# Reading a nanobody interface on a VapC toxin, one mutation at a time

The target is a type II toxin-antitoxin system VapC family toxin from Lautropia; the sequence shown may be one domain of it.

Target sequence: MNILCDTHVLLWFLDGQTRRFPAETLGLLMDEGNTLHYSDASIWEIAIKFKQKRPDFPYDPQHTVDALNDQEFLQVPIRLRHILETMKLPAVHGDPFDRLLLAQARADGFLLLTADRRILQYQDVLVRAV

Starting nanobody, the first parent, numbered sequentially along the chain: EVQLVESGGGLVQAGGSLRLFCAASGFTSGYLFSAWLRQAPGKRREWVALIWRNGNISYADSVKDRFTISRDNAKNTVSLQMNSLKPEDTAIYFCARFRRRRMSLWGQGTQVTVSS

Modelled complex:
């Protein structure tokens, strides 16, 4: 299946932050039958946070993209259809990056793998919490 | 070409211990993590323990607190200490190295049999 990973899931997997992943989630990420994807929205979020130069966020956006491509994650560019899909989402979720990821998953038929369990409330989107 | 060779399997009574070894030749880079997996008769292959390049470790819930993965970079080996073994741990155990979303290198496996 086609899996879209949210920003935290991408960083946790690449960084080996193993306490964040149940065994079933690691199984999904390692299954060769699954195609893993990252969104330009996640790279933008990483770039914003990295520019703030916080010691707790050392993730260079170019290095992250290089690592994702080396692990054969496929890029999902932001398209107008994704932006317009955000208008169909309930107003309960305020983070624009999370809203755009959800909209991309909905519009393009991804399973969204996310750190935020509150996203499970969206019944018409294939969502799995970490 | 790179080869992985598992060793240390065998027959052991329930409650006993075994230590598995995985030796690798010729490979020095590119893997995200090293893994132990197992396949019981009639079951799908499942991961058991992972050790990431940065040294962080993951265990499957079924083996947590009983199994310990370790790595010796100087000898290019990965080992799995298996304590408090149960009959349900009976399986062929494989070591692997993960690159590019998939296990890119596999050993031939070593049999572990736990008698009641």
């Amino acid at each position: 299946m086609n899996i879209l990973c949210d920003t935290h899931v991408l960083l946790w997997f690449l960084d080996g932050q193993t306490r964040r992943f149940p065994a079933e989630t690691l199984g999904l990420l390692m299954d060769e039958g699954n195609t893993l994807h990252y969104s330009d929205a996640s790279i933008w979020e990483i770039a914003i946070k990295f520019k703030q130069k916080r010691p707790d966020f050392p993730y260079d956006p170019q290095h992250t993209v290089d690592a994702l491509n080396d692990q054969e994650f496929l890029q999902v560019p932001i398209r107008l259809r994704h932006i317009l899909e955000t208008m169909k989402l309930p107003a309960v979720h305020g983070d624009p990056f999370d809203r755009l990821l959800l909209a991309q998953a909905r519009a393009d038929g991804f399973l969204l793998l996310t750190a935020d369990r509150r996203i499970l409330q969206y019944q018409d989107v294939l969502v799995r919490a970490v | 070409e790179v080869q992985l060779v598992e060793s240390g399997g065998g027959l052991v009574q329930a409650g006993g211990s075994l230590r598995l070894f995985c030796a690798a030749s010729g490979f020095t880079s590119g893997y995200l993590f090293s893994a132990w997996l197992r396949q019981a008769p009639g079951k799908r292959r499942e991961w058991v323990a992972l050790i990431w390049r940065n040294g962080n470790i993951s265990y499957a819930d079924s083996v947590k607190d009983r199994f310990t993965i370790s790595r010796d970079n100087a000898k290019n080996t990965v080992s799995l200490q298996m304590n408090s073994l149960k009959p349900e741990d009976t399986a062929i155990y494989f070591c692997a190295r993960f690159r590019r979303r998939r296990m890119s290198l596999w050993g031939q496996g070593t049999q572990v049999t736990v008698s009641s």

Every structure and every outcome described here is computed, judged from the predicted binding interface, and none is measured.

## 1. F33K

Q: F33 lies in CDR1 of the binder, where its ring rests against M30, a helix residue of the target. Would F33K disrupt binding to the target?

A: Yes, binding is predicted to be disrupted, so the parent stays as it is. The model no longer places residue 33 with confidence, and no contact can be read for K33. A likely reason is the loss of the aromatic ring that covers M30; lysine offers a charged, flexible chain instead.

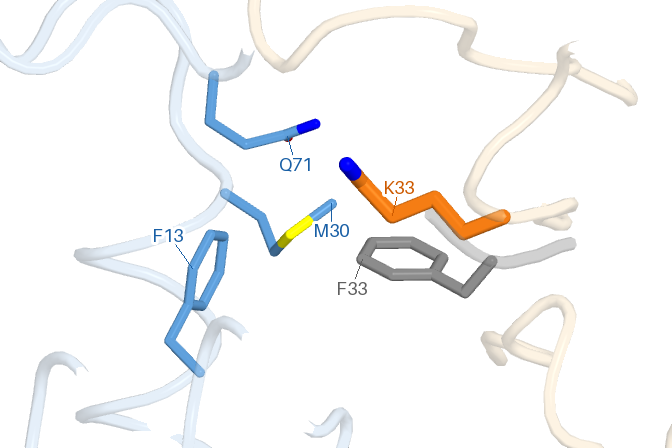
Close-up of F33K, with the old side chain in gray, the new one in orange and the target's F13, M30 and Q71 in blue. The close-ups each come from a single predicted structure, whose polar contacts are dashed; some don't hold up in repeat predictions, and the text doesn't count them.

## 2. R101L

Q: R101 is in CDR3. Its side chain hydrogen-bonds to the backbone of the target's N34 and lies along L36, Q71 and E72. Should I prioritize R101L when choosing which binders to make?

A: No, deprioritize it; predicted binding falls, and the parent is kept. L101 has no reliably modelled position. Leucine cannot form the side-chain hydrogen bond to N34 and carries no charge to set near the acidic E72, which probably accounts for the drop.

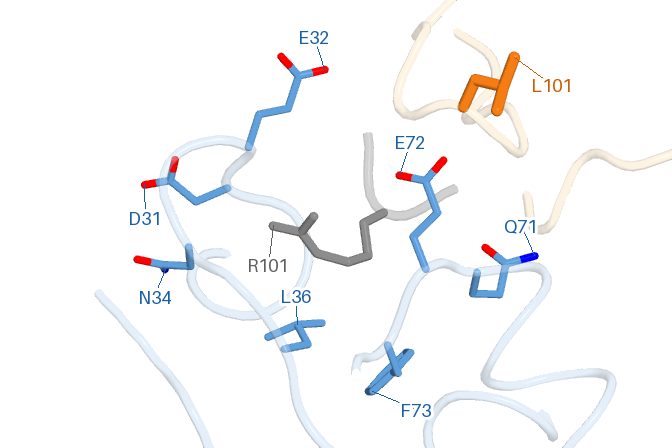
Close-up of R101L, the variant laid onto the earlier design's pose, with the target's N34, L36, Q71 and E72 among the residues drawn.

## 3. F98V

Q: F98, also in CDR3, touches two helix residues of the target, F13 and M30. If we make F98V, do we lose affinity?

A: Yes, affinity is predicted to fall, and the parent does not change. The modelled placement of V98 is too uncertain to give contacts. Valine is hydrophobic too, but it is much smaller and has no ring, so it probably covers F13 and M30 less well.

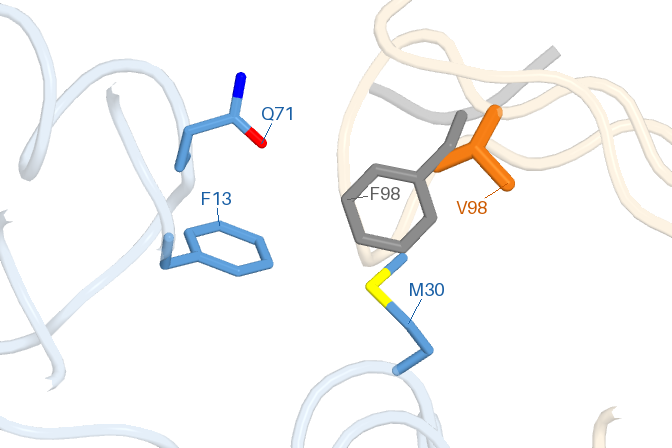
Close-up of F98V beside the target's F13, M30 and Q71.

## 4. L32H

Q: L32 in CDR1 sits against the target's F13 and Q71. For the L32H variant, indicate the direction of any change in binding to the target.

A: Downward: binding is predicted to deteriorate, so L32 remains in the parent. The model does not settle on a trustworthy position for H32. Histidine differs from leucine in both polarity and shape, and this mutant alone cannot say which difference matters.

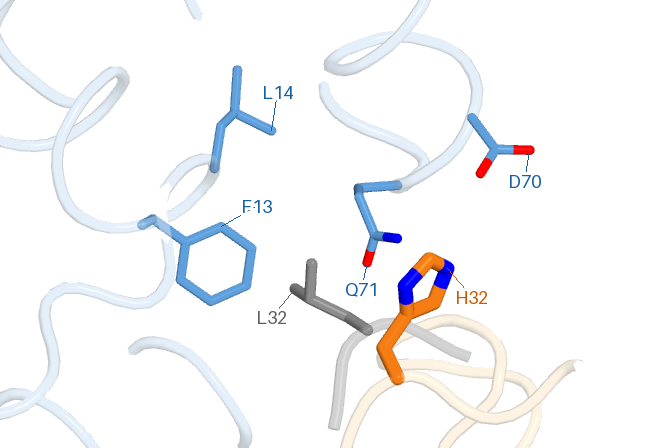
Close-up of L32H near the target's F13, L14, D70 and Q71.

## 5. R100G

Q: R100 in CDR3 makes a hydrogen bond to the target's Q71 through its own backbone, while its side chain lies against E72. Could you be kind and say whether after R100G the binder attaches to the target better than before?

A: Yes, it is predicted to attach better, and R100G is carried into the parent. G100 keeps the backbone hydrogen bond to Q71 and gives up the contact with E72. The bond that survives never needed a side chain, which suggests that the long arginine chain was adding little here.

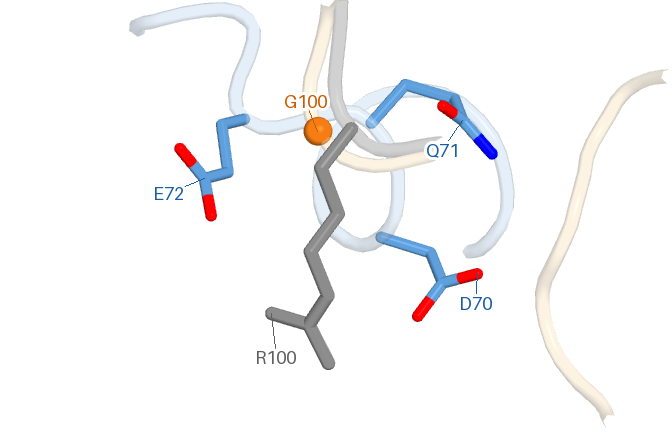
Close-up of R100G with the target's D70, Q71 and E72.

## 6. F98Y

Q: F98 still touches the target's F13 and M30 in the new parent. Does F98Y improve binding, or is it a liability?

A: It improves binding, by prediction, and Y98 joins the parent. The contacts do not explain why: Y98 stays against F13 but loses M30, and no new hydrogen bond appears. What can be said is that tyrosine keeps the aromatic ring that valine lacked at this position.

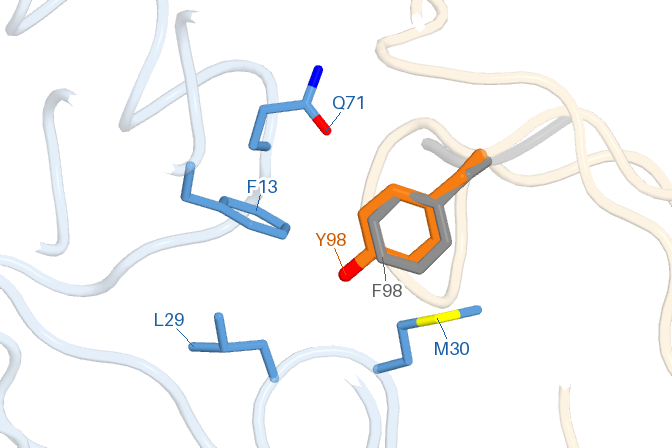
Close-up of F98Y with the target's F13, L29, M30 and Q71.

## 7. W52Y

Q: W52 in CDR2 covers a stretch of the target made up of F13, G16, T18 and L26. Would W52Y disrupt binding to the target?

A: No, it is predicted to enhance binding, and the mutation is kept in the parent. Y52 still touches F13, G16 and T18, lets go of L26, and gains a side-chain hydrogen bond to the backbone of F13. Elsewhere, Y98 regains M30 while L50 loses it. Tyrosine's mix of ring and hydroxyl is the likely benefit, since it adds a polar contact without giving up aromatic cover.

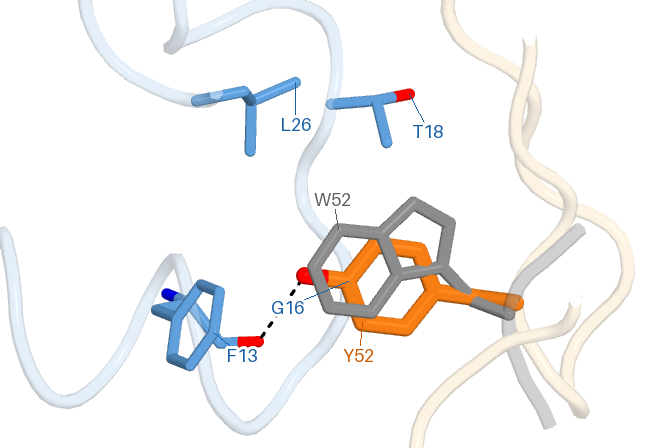
Close-up of W52Y with the target's F13, G16, T18 and L26.

## 8. N56H

Q: N56 in CDR2 uses its side chain to hydrogen-bond to the backbone of G16, in a loop of the target. Should I prioritize N56H when choosing which binders to make?

A: No, deprioritize it; predicted binding falls a long way, and the parent keeps N56. H56 cannot be placed with confidence. Histidine is polar as well, so polarity alone does not seem to be enough; its bulkier ring may simply suit this spot less than the compact asparagine.

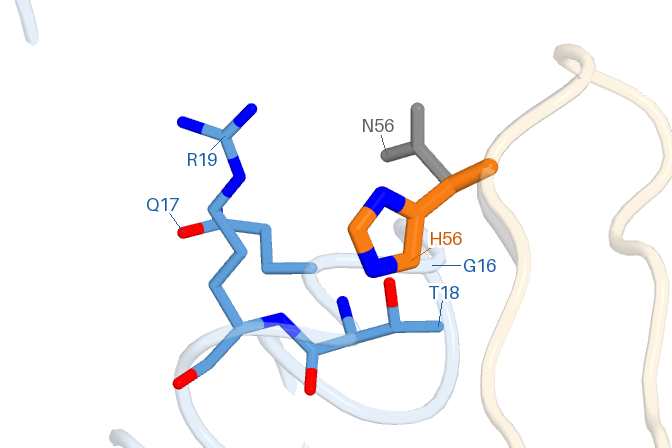
Close-up of N56H, the variant laid onto the earlier design's pose, with the target's G16, Q17, T18 and R19.

## 9. F33M

Q: In the current parent, F33 touches the target's F13 as well as M30. If we make F33M, do we lose affinity?

A: Yes, affinity is predicted to fall sharply, and the parent is unchanged. No dependable contacts emerge for M33. Methionine is hydrophobic, unlike the lysine tried earlier, yet it also lacks a ring, so aromaticity looks like the feature both mutants miss.

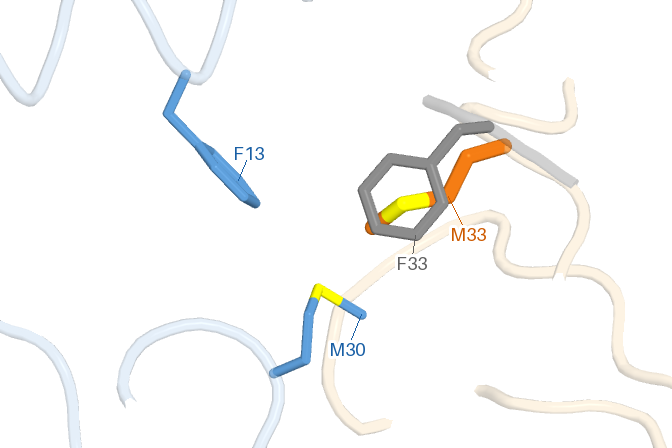
Close-up of F33M with the target's F13 and M30.

## 10. F33I

Q: The same F33, against F13 and M30, can also be exchanged for a branched hydrophobic residue. For the F33I variant, indicate the direction of any change in binding to the target.

A: Downward: binding is predicted to deteriorate greatly, and F33 stays in the parent. The model is again unsure where the new side chain goes. Isoleucine is greasy but not aromatic, which fits the inference that this position needs a flat ring.

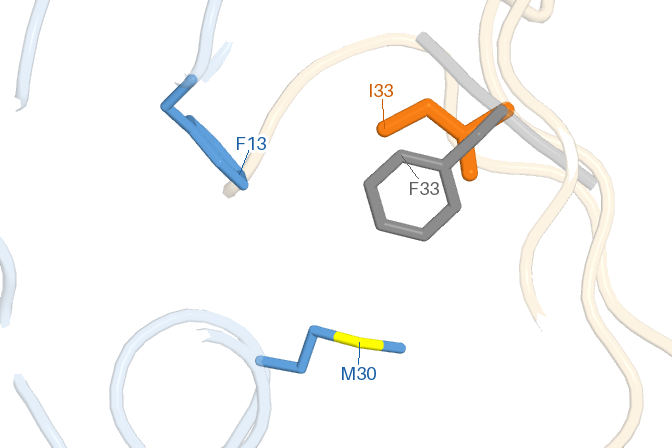
Close-up of F33I, the variant laid onto the earlier design's pose, with the target's F13 and M30.

## 11. L32M

Q: L32 continues to sit against the target's F13 and Q71. Could you be kind and say whether after L32M the binder attaches to the target better than before?

A: No, it is predicted to attach far less well, so the parent keeps L32. M32 has no confident placement. Since methionine is hydrophobic too, lost greasiness cannot be the whole story; leucine's shorter, branched shape may matter.

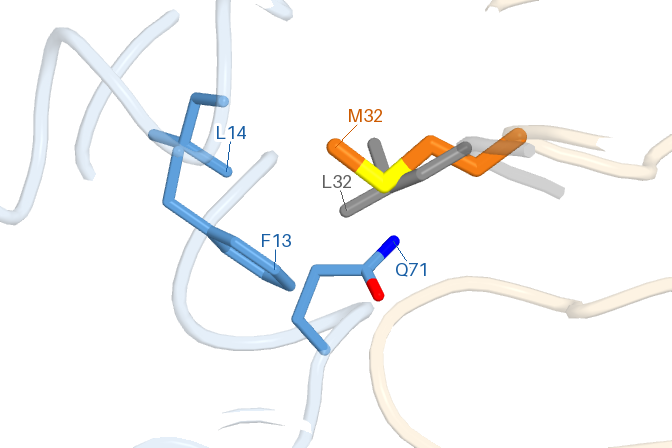
Close-up of L32M with the target's F13, L14 and Q71.

## 12. S58A

Q: S58, near the end of CDR2, rests against T18, a helix residue of the target. Does S58A improve binding, or is it a liability?

A: It improves binding, by prediction, and A58 enters the parent. A58 still touches T18, and L50 recovers its contact with M30. Against that, R99 loses a salt bridge with D70 and R101 loses a backbone hydrogen bond to E72. This mixed tally does not explain the gain.

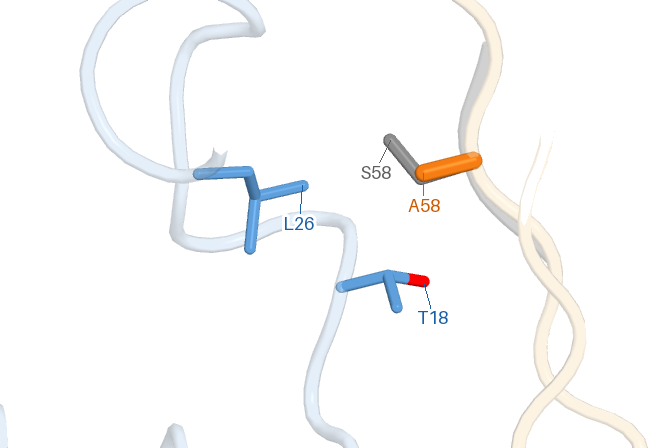
Close-up of S58A with the target's T18 and L26.

## 13. G30R

Q: G30 in CDR1 makes a hydrogen bond to the target's Q71 through its backbone. Would G30R disrupt binding to the target?

A: No, predicted binding looks undisturbed, at about the parent's level, and the parent keeps G30. R30 forms a salt bridge with D70 in place of the bond to Q71, and L50 loses M30. The new charge pairing is perhaps offset by those losses.

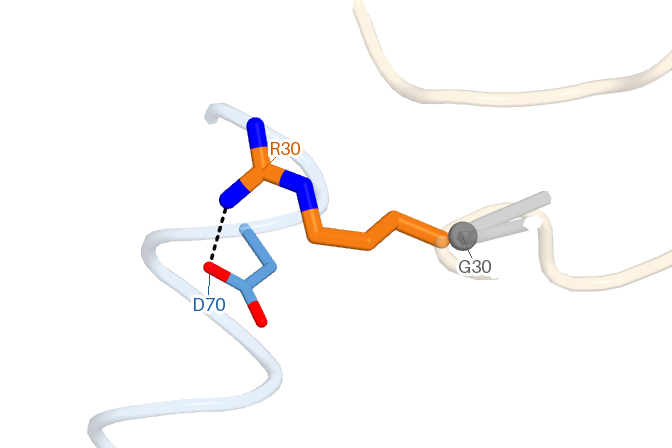
Close-up of G30R with the target's D70.

## 14. M103F

Q: M103, late in CDR3, has no steady contact with the target. Should I prioritize M103F when choosing which binders to make?

A: Yes, prioritize it; predicted binding rises, and F103 becomes part of the parent. F103 now lies against M30. Elsewhere, N56 touches G16, the salt bridge between R99 and D70 returns, and R101 exchanges T35 for L36. An aromatic ring beside the hydrophobic M30 is a plausible source of the gain.

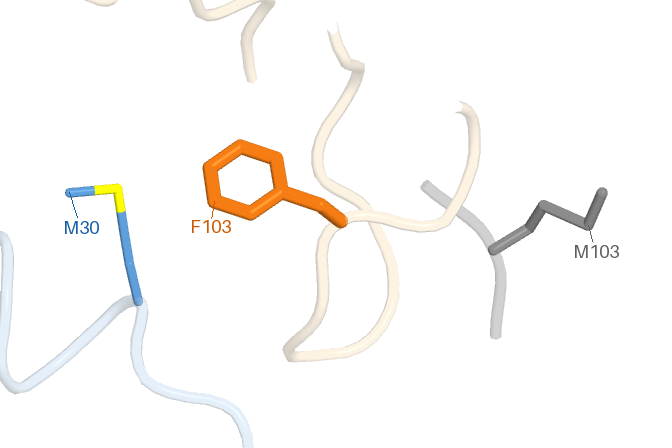
Close-up of M103F, the old binder laid onto the new pose, with the target's M30.

## 15. Y52Q

Q: Y52 hydrogen-bonds through its side chain to the backbone of F13 and covers F13, G16 and T18. If we make Y52Q, do we lose affinity?

A: Yes, affinity is predicted to fall steeply, and the parent keeps Y52. The model gives no firm position for Q52. Glutamine is polar but has no ring, so the loss of aromatic cover is the likely problem.

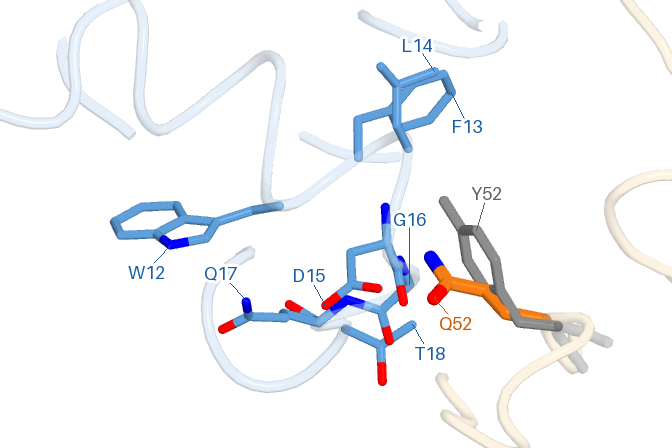
Close-up of Y52Q, the variant laid onto the earlier design's pose, with the target's F13, G16 and T18 among the residues drawn.

## The overall best

Q: Which design stands at the end?

A: It is the last parent, which carries R100G, F98Y, W52Y, S58A and M103F. It is predicted to be far better than the starting nanobody, with a confidently modelled interface. Whether it really binds is unknown.

Final sequence: EVQLVESGGGLVQAGGSLRLFCAASGFTSGYLFSAWLRQAPGKRREWVALIYRNGNIAYADSVKDRFTISRDNAKNTVSLQMNSLKPEDTAIYFCARYRGRRFSLWGQGTQVTVSS

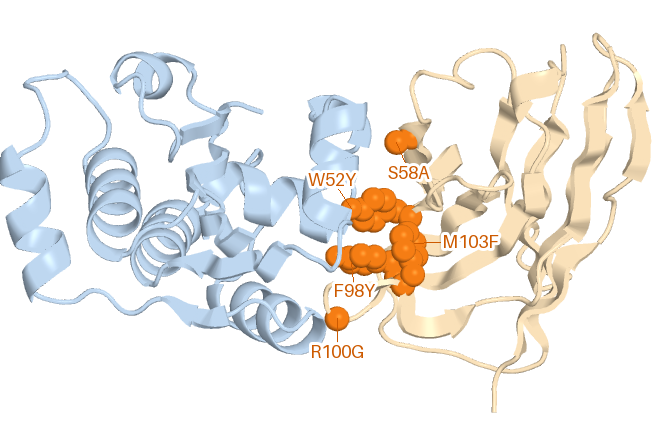
The whole final complex, with the target in pale blue, the binder in pale orange and the side chains that differ from the start as orange spheres.

## What this target wants from a binder

Q: Which positions carry the interface, and what does each need?

A: The predictions favor aromatic side chains over the target's hydrophobic patch around F13 and M30. Position 33 wants its phenylalanine, as lysine, methionine and isoleucine all fail there. Position 98 favors tyrosine over phenylalanine, and valine does poorly. Position 52 favors tyrosine over tryptophan, and glutamine does badly. Phenylalanine at 103 extends the same cover. Leucine suits position 32 better than histidine or methionine.

Beside this patch, N56 reaches the backbone of G16, and histidine is a poor substitute. R101 serves the N34 to E72 side, where leucine fails. Small residues do well at 100 and 58, although the reason at 58 is unclear. Position 30 tolerates glycine or arginine about equally.

Q: What should be avoided?

A: The predictions advise against removing a ring at 33, 52 or 98, and against assuming that any hydrophobic residue can replace another. They also caution against trading away a side chain that bonds to the target's backbone, unless the replacement can do that job too.